User: Which surface of the target does this minibinder cover? The target is a thioesterase domain-containing protein from Pseudomonadota.

Target: MKNPEDNLPPGNTSSGPTGLQILQAMQAGRIPPSGIATTMPMRLSTVERGLVVMEVSPDARHLNPAGAVHGGFAATCLDGAAALALLSALGPGAQYSTVDLNVKYVRPLTEGVAYTATGRLVEQTRSLGICSAEIRGADGKLHAMASATLMVKA

Starting binder: SPKEEPQKKLNAALAGFLFDRAKRTGSAQDIQAVLKYMDMMTKEAPGDEELKQSWELFKAYFAQ

Predicted complex (target, then binder):
């Protein structure tokens, strides 16, 4: 059986949507979120080239044995924000993966409280994206931050 | 209209992206998202026979 993609109508002269178009479509609800964005959850609230903002909130599933919010929740949200900030600047068909994520935990997160995860593209070469991300509470206080290096494959 | 052509191109590009993701994940959620998106596009362009044909091929591919 032929691949159905081979029979799609000619919609454009390029090979697909840009990263910004994908994220804008996700924010608008025109395409579903990724599995990881459903699992945490993480919801896009701002999408601009080089900048994404997500609403995140830990729940009982994210607690460590002592009942505190696991550092892995913050790390996942920071990685997500950084990666999507890079994606927002990528052209059609580009792939990426996180190579390095350095997290600083500043204040504990609280179960049931909503936070803002902000990702920013700091610098981009042909093969690398350098990003920052931070998690802040509604009062503006910093809870966690990260620097990330992502590999880009065109 | 000038507005309709760029949007039609974007919709086709997004459909391709969703299809590619569904192939990679194999999940029912992603497959349903592809089929729902194509159905919506077909209803928005009812006279587009090429789009209808693509929609039927999409359904056949994921029915295997």
């Amino acid at each position: 059986m032929k691949n159905p993609e081979d029979n799609l109508p000619p919609g454009n002269t390029s090979s697909g949507p840009t990263g910004l178009q994908i994220l804008q479509a996700m924010q608008a609800g025109r395409i579903p979120p990724s599995g990881i964005a459903t699992t945490m959850p993480m919801r896009l609230s701002t999408v601009e080239r080089g900048l994404v903002v997500m609403e995140v909130s830990p729940d009982a599933r994210h607690l460590n044995p002592a009942g505190a919010v696991h550092g892995g929740f913050a790390a996942t949200c920071l990685d997500g924000a950084a990666a999507l900030a890079l994606l927002s600047a990528l052209g059609p068909g580009a792939q990426y993966s996180t190579v390095d994520l350095n997290v600083k935990y500043v204040r504990p997160l609280t179960e049931g409280v909503a936070y803002t995860a902000t990702g920013r593209l700091v610098e981009q070469t042909r093969s690398l994206g350098i990003c920052s991300a931070e998690i802040r509470g509604a009062d503006g206080k910093l809870h966690a931050m990260a620097s990330a290096t992502l590999m880009v494959k065109a | 209209s000038p507005k309709e052509e760029p949007q039609k191109k974007l919709n086709a590009a997004l459909a391709g992206f969703l299809f590619d993701r569904a192939k990679r994940t194999g999940s029912a959620q992603d497959i349903q998202a592809v089929l729902k998106y194509m159905d919506m596009m077909t209803k928005e362009a009812p006279g587009d026979e090429e789009l209808k044909q693509s929609w039927e091929l999409f359904k056949a591919y994921f029915a295997q």

Expert: It covers the target's N-terminal region, where proline-rich loops run between short helical stretches. The binder has 64 residues, and all three of its helices reach this surface. However reasonable they look, the structures and binding effects described here are computed rather than measured.

User: Call the best design at each stage the parent. What happens with Phe19Tyr and Ser54Asp in the binder?

Expert: This mutant is a poorer predicted binder, so the starting design remains the parent. There, Phe19 in helix 1 rests against the target's Pro4 and Glu5, while Ser54 in helix 3 hydrogen-bonds to the target's Asn7 backbone and touches its Pro9. The mutant cannot be placed reliably. Aspartate may be unable to replace serine's hydrogen bond, but either substitution could be responsible.

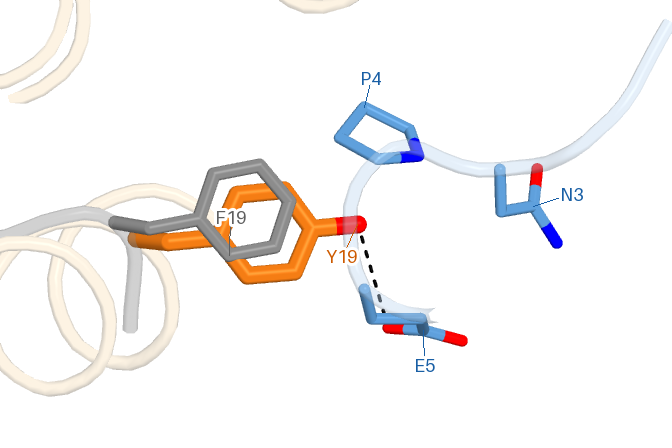
Phe19Tyr is shown near target Asn3, Pro4 and Glu5, with the old side chain gray, the new one orange and target residues blue. Each close-up shows one of several predicted models, with close polar atoms joined by dashes; the text goes by what most predictions agree on, which may be fewer bonds.

User: What about Lys8Asp with Leu57Lys?

Expert: The pair is computed to be neutral and is not kept. Position 8 in helix 1 makes no lasting contact with either charge. In helix 3, Leu57 lies against target Asn7, whereas lysine reaches target Pro4, perhaps trading one modest contact for another.

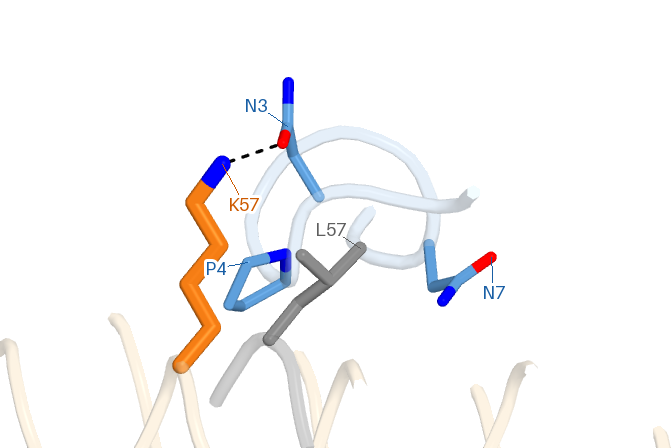
Leu57Lys is shown with target Asn3, Pro4 and Asn7.

User: And Lys8Thr with Arg21Ser?

Expert: That is computed to be strongly unfavorable, and the parent stays. Arg21 in helix 1 hydrogen-bonds to the backbone of target Pro32, a reach serine probably lacks. Since binder Lys8 has no consistent partner, losing the arginine is the likelier cause, but the mutant yields no dependable arrangement to inspect.

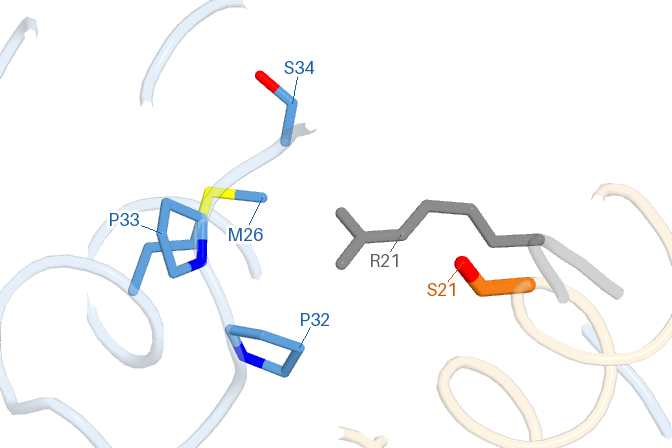
Arg21Ser appears with target Met26, Pro32, Pro33 and Ser34.

User: How do Phe17Trp and Leu57Ala fare?

Expert: They give a better predicted binder, which becomes the parent. Phe17 in helix 1 contacts the target's Pro17, Ile22 and Ile31, and tryptophan retains the first two. Ala57 gives up target Asn7 and only grazes its Pro4. Elsewhere, binder Met40 settles against target Arg30, and binder Arg21 loses its hydrogen bond, so that bond appears dispensable. The broader ring may suit the nonpolar patch, though neither substitution can be credited alone.

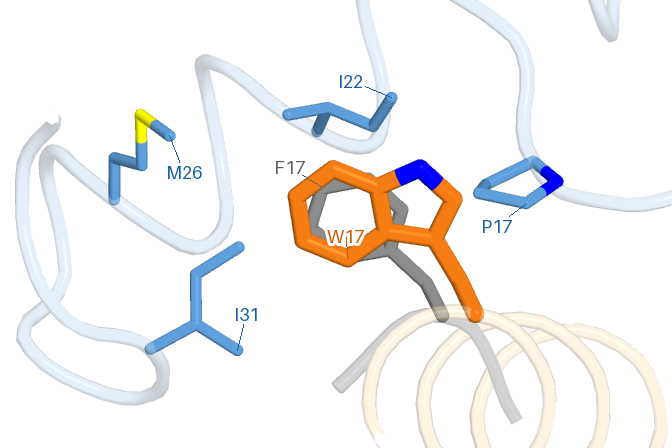
Phe17Trp is drawn with target Pro17, Ile22, Met26 and Ile31.

User: What does Met41Ile do?

Expert: It is computed to be strongly favorable and is carried forward. Both side chains, in helix 2, merely brush target Arg30, and binder Lys23 loses its salt bridge to target Glu5, so the contacts do not explain the gain. The stiffer, branched isoleucine might improve the binder's internal packing.

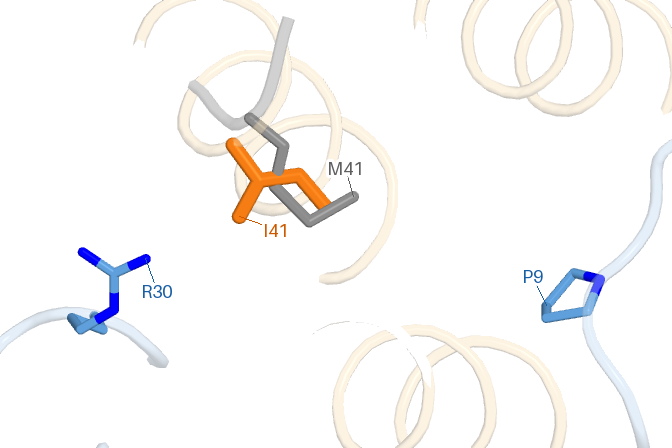
Met41Ile is shown with target Pro9 and Arg30.

User: What comes of Met40Gln plus Glu44Trp?

Expert: The mutant is a much poorer predicted binder and is dropped. In the parent, both helix 2 residues engage target Arg30, Met40 by packing and Glu44 through a salt bridge. Neither replacement holds on to the target. Binder Trp17 gains target Met26 and binder Arg21 regains its hydrogen bond, but these apparently cannot make up for the loosened grip on the target's arginine.

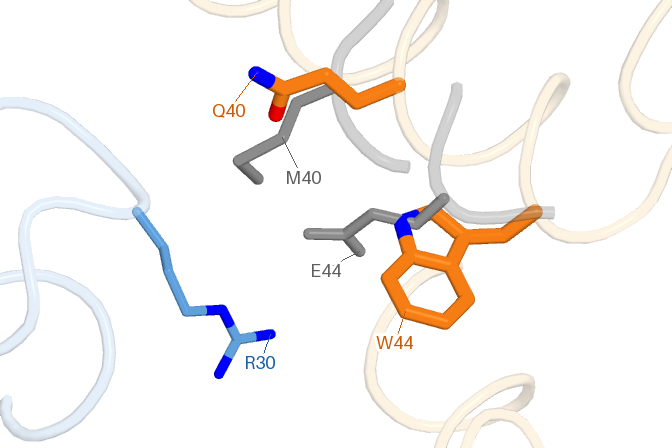
Met40Gln and Glu44Trp appear with target Arg30.

User: How about Pro6Tyr with Tyr37Phe?

Expert: Together they are computed to be favorable, and both join the parent. Pro6 in helix 1 has no regular partner, whereas tyrosine hydrogen-bonds to target Gln21. In helix 2, Phe37 lies against the target's Arg30 and Ile31 just as tyrosine does, so the hydroxyl seems unnecessary. The gain could reflect the new bond, a more regular helix without proline, or a less polar ring at 37.

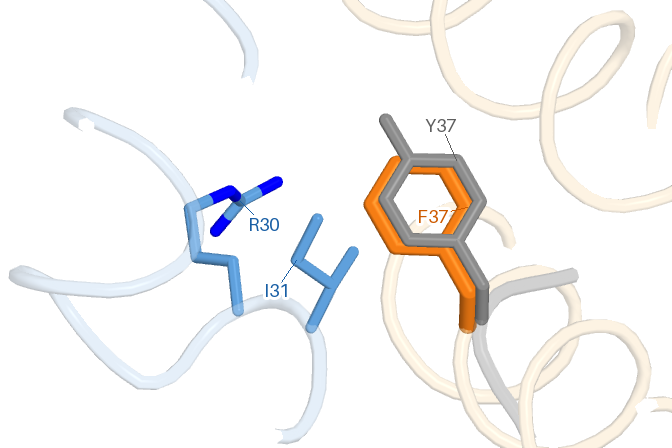
Tyr37Phe is drawn with target Arg30 and Ile31.

User: What is the effect of Tyr6Asn?

Expert: Predicted binding is about the same, and the parent keeps tyrosine. Asparagine loses the hydrogen bond to target Gln21, while binder Ala57 picks up target Pro4. This suggests the bond contributes little.

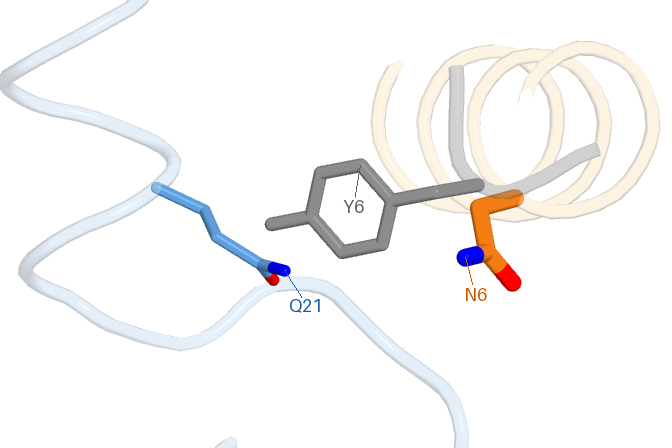
Tyr6Asn is shown with target Gln21.

User: And Phe19Tyr by itself?

Expert: It is computed to be neutral and is not adopted. In this parent, Phe19 has no persistent contact. Tyrosine meets the target's Pro4 and Glu5 and hydrogen-bonds to the latter, while binder Ser54 and Phe58 gain target Asn7 and Pro4, respectively. Added contacts evidently need not help. The result also casts suspicion on Ser54Asp in the earlier pair, although the parent differs.

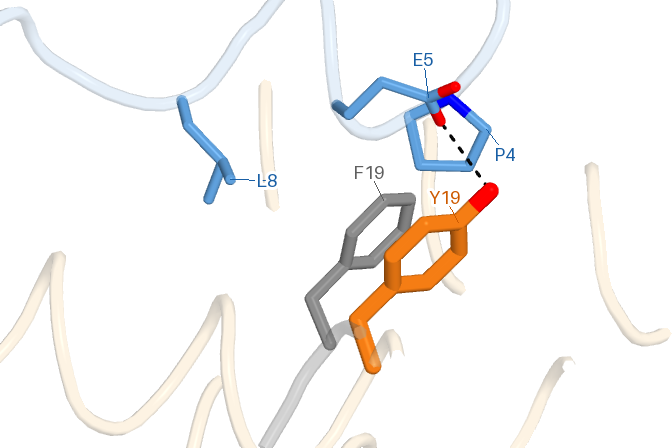
Phe19Tyr appears with target Pro4, Glu5 and Leu8.

User: How does Glu44Val compare with the parent?

Expert: It is a far poorer predicted binder, so glutamate stays. Valine is short and uncharged, and the salt bridge to target Arg30 disappears. A new contact between binder Trp17 and target Ile31 does not compensate. This single substitution isolates position 44 and points to the charge pair, though valine's low helix propensity may add to the cost.

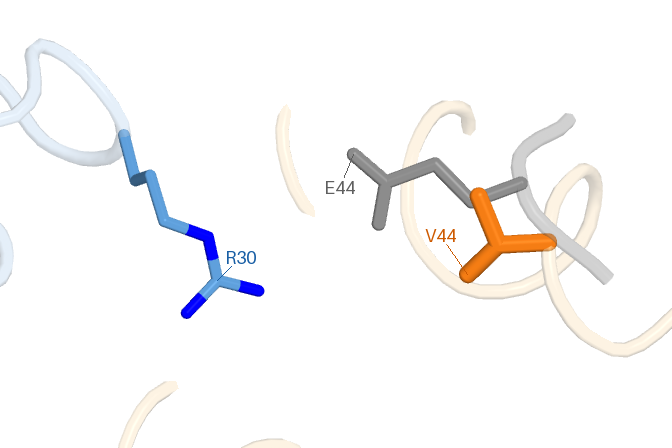
Glu44Val is drawn with target Arg30.

User: What about Leu10Asn and Gly16Asn?

Expert: This combination is computed to be highly unfavorable and is discarded. Both sit in helix 1. Leu10 leans on target Gln21, and asparagine turns that packing into a hydrogen bond. Gly16 has no stable contact, while Asn16 meets target Leu8. Burying polar amides may cost more than these contacts repay, or a side chain at 16 may crowd the target's loop. The two effects cannot be separated.

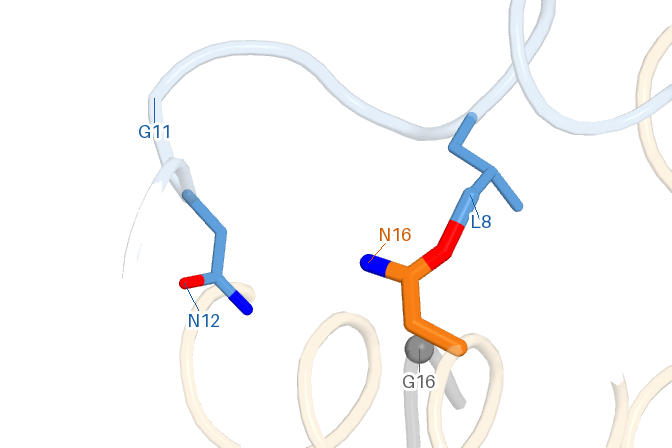
Gly16Asn is shown with target Leu8, Gly11 and Asn12.

User: What happens with Ala12Gln and Ser27Thr?

Expert: The result is a comparable predicted binder, leaving the parent unchanged. Ala12 in helix 1 sits against target Gly11, and the longer glutamine touches target Pro9 instead. Binder position 27 lies in a loop and does not consistently engage the target as serine or threonine.

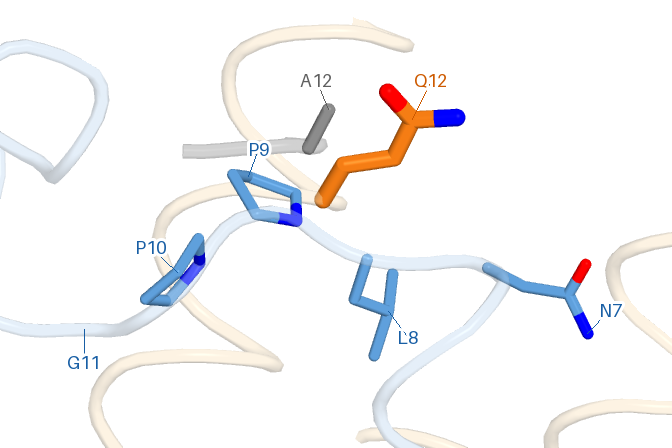
Ala12Gln appears with the target stretch from Asn7 to Gly11.

User: And Tyr6Thr?

Expert: The computed effect is neutral, so tyrosine remains. Like asparagine, threonine gives up the hydrogen bond to target Gln21 at no evident cost. The earlier gain therefore more plausibly comes from removing the proline or from Tyr37Phe.

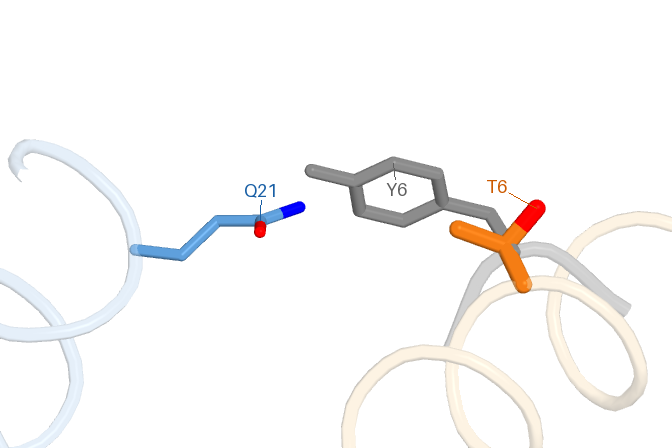
Tyr6Thr is drawn with target Gln21.

User: How do Ala12Ser and Leu18Thr fare?

Expert: They make a much poorer predicted binder, and neither is kept. Ser12 contacts target Pro9 in place of Gly11. In helix 1, Leu18 only skims target Ile31, while threonine rests against it. Binder Trp17 adds target Met26 and Ile31, and binder Arg21 bonds to the target's Pro32 backbone again. These contacts do not account for the loss. Both replacements are more polar and less suited to helices, so helix 1 may be destabilized.

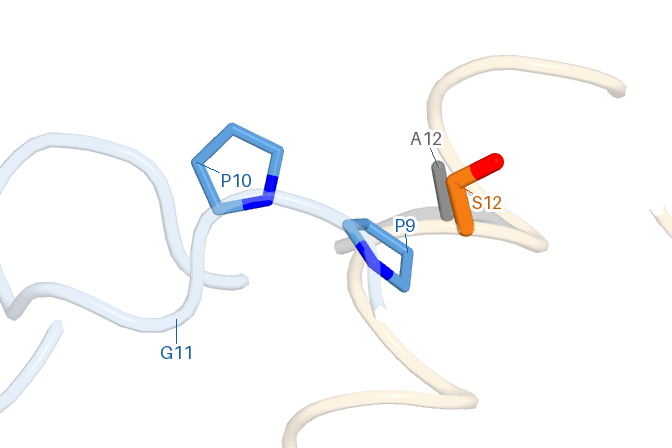
Ala12Ser is shown with target Pro9, Pro10 and Gly11.

User: What of Tyr6Ile with Ala12Leu?

Expert: They are computed to be neutral, and the parent stands. Ile6 loses the bond to target Gln21, and Leu12 meets target Leu8 rather than Gly11. The binder also shifts, bringing its Ala15 against target Leu8 and its Trp17 against target Gly11, whose backbone hydrogen-bonds to binder Asp20. The movement may be how the bulkier leucine is accommodated.

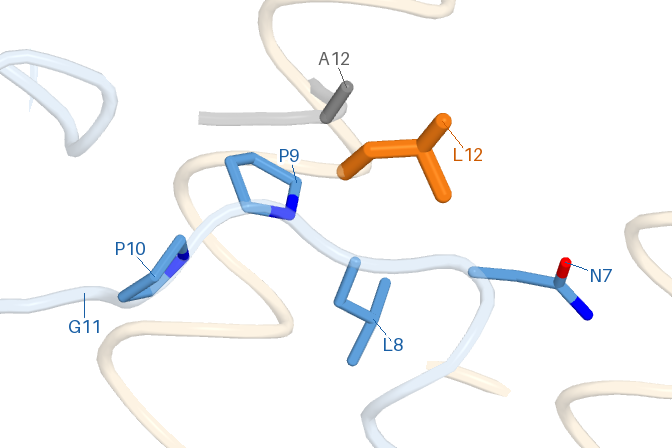
Ala12Leu appears with the target stretch from Asn7 to Gly11.

User: What does Ala57Thr do?

Expert: It leaves predicted binding essentially unchanged and is not retained. In this parent, Ala57 lies against target Asn7, which threonine only brushes. That contact seems to matter little.

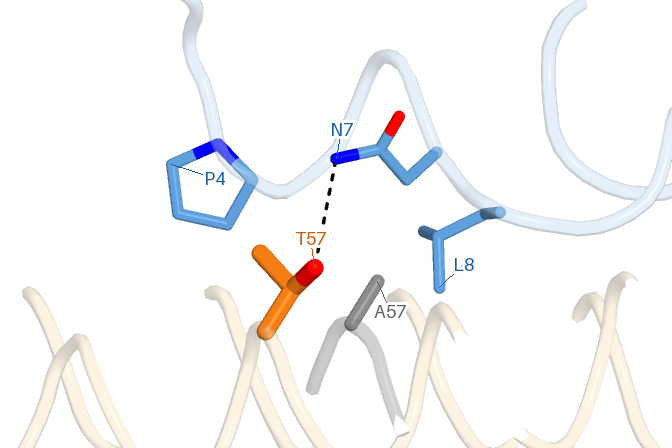
Ala57Thr is drawn with target Pro4, Asn7 and Leu8.

User: And Ala57Lys with Phe58Val?

Expert: This mutant is a similar predicted binder, so the parent holds. Lys57 contacts target Pro4 instead of Asn7, and the smaller Val58 scarcely reaches target Leu8, against which phenylalanine rests. Such tolerance suggests that this part of helix 3 plays a minor role.

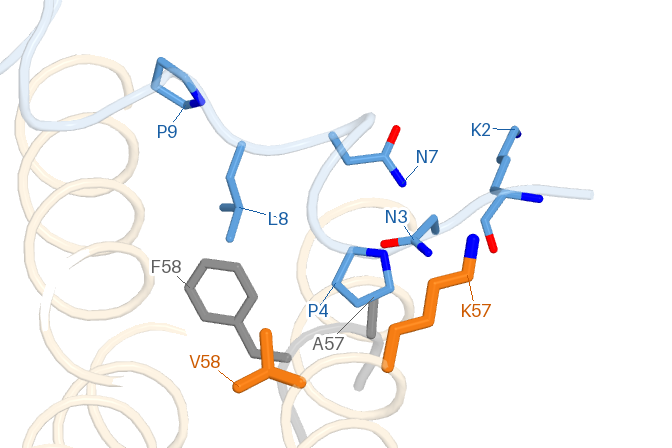
Ala57Lys and Phe58Val are shown with target residues including Pro4, Asn7 and Leu8.

User: Which design comes out best overall?

Expert: It is the parent carrying Pro6Tyr, Phe17Trp, Tyr37Phe, Met41Ile and Leu57Ala. It is a far better predicted binder than the starting design, and its interface is modelled with confidence.

Final binder: SPKEEYQKKLNAALAGWLFDRAKRTGSAQDIQAVLKFMDMITKEAPGDEELKQSWEAFKAYFAQ

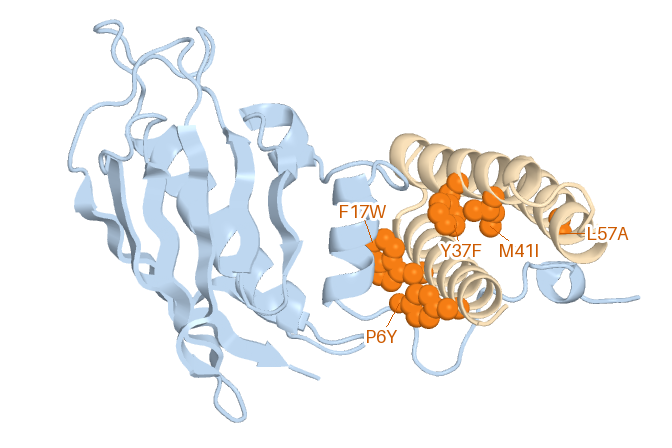
The whole final complex shows the target in pale blue and the binder in pale orange, with side chains that differ from the start as orange spheres.

User: So what does this target want from a binder?

Expert: The predictions favor surrounding target Arg30 with a negative charge from binder Glu44, packing from Met40 and Phe37, and a hydrogen bond from Asn11. Glutamate at 44 and isoleucine at nearby 41 have the clearest support from single substitutions, although the isoleucine hardly contacts the target.

They also favor a nonpolar face on helix 1, where Ala13, Leu14 and Trp17 cover the target's Pro17, Ile22 and Ala25, and binder Leu10 meets target Gln21. Binder positions 6 and 57 accept varied side chains, though proline at 6 may be best avoided.

The predictions argue most directly against removing the charge at 44. Polar replacements at binder positions 10 and 18, asparagine at 16, serine at 12 or 21, and aspartate at 54 also warrant caution, though each appears only in a paired substitution. An extra hydrogen bond at the edge of the interface does not by itself improve predicted binding.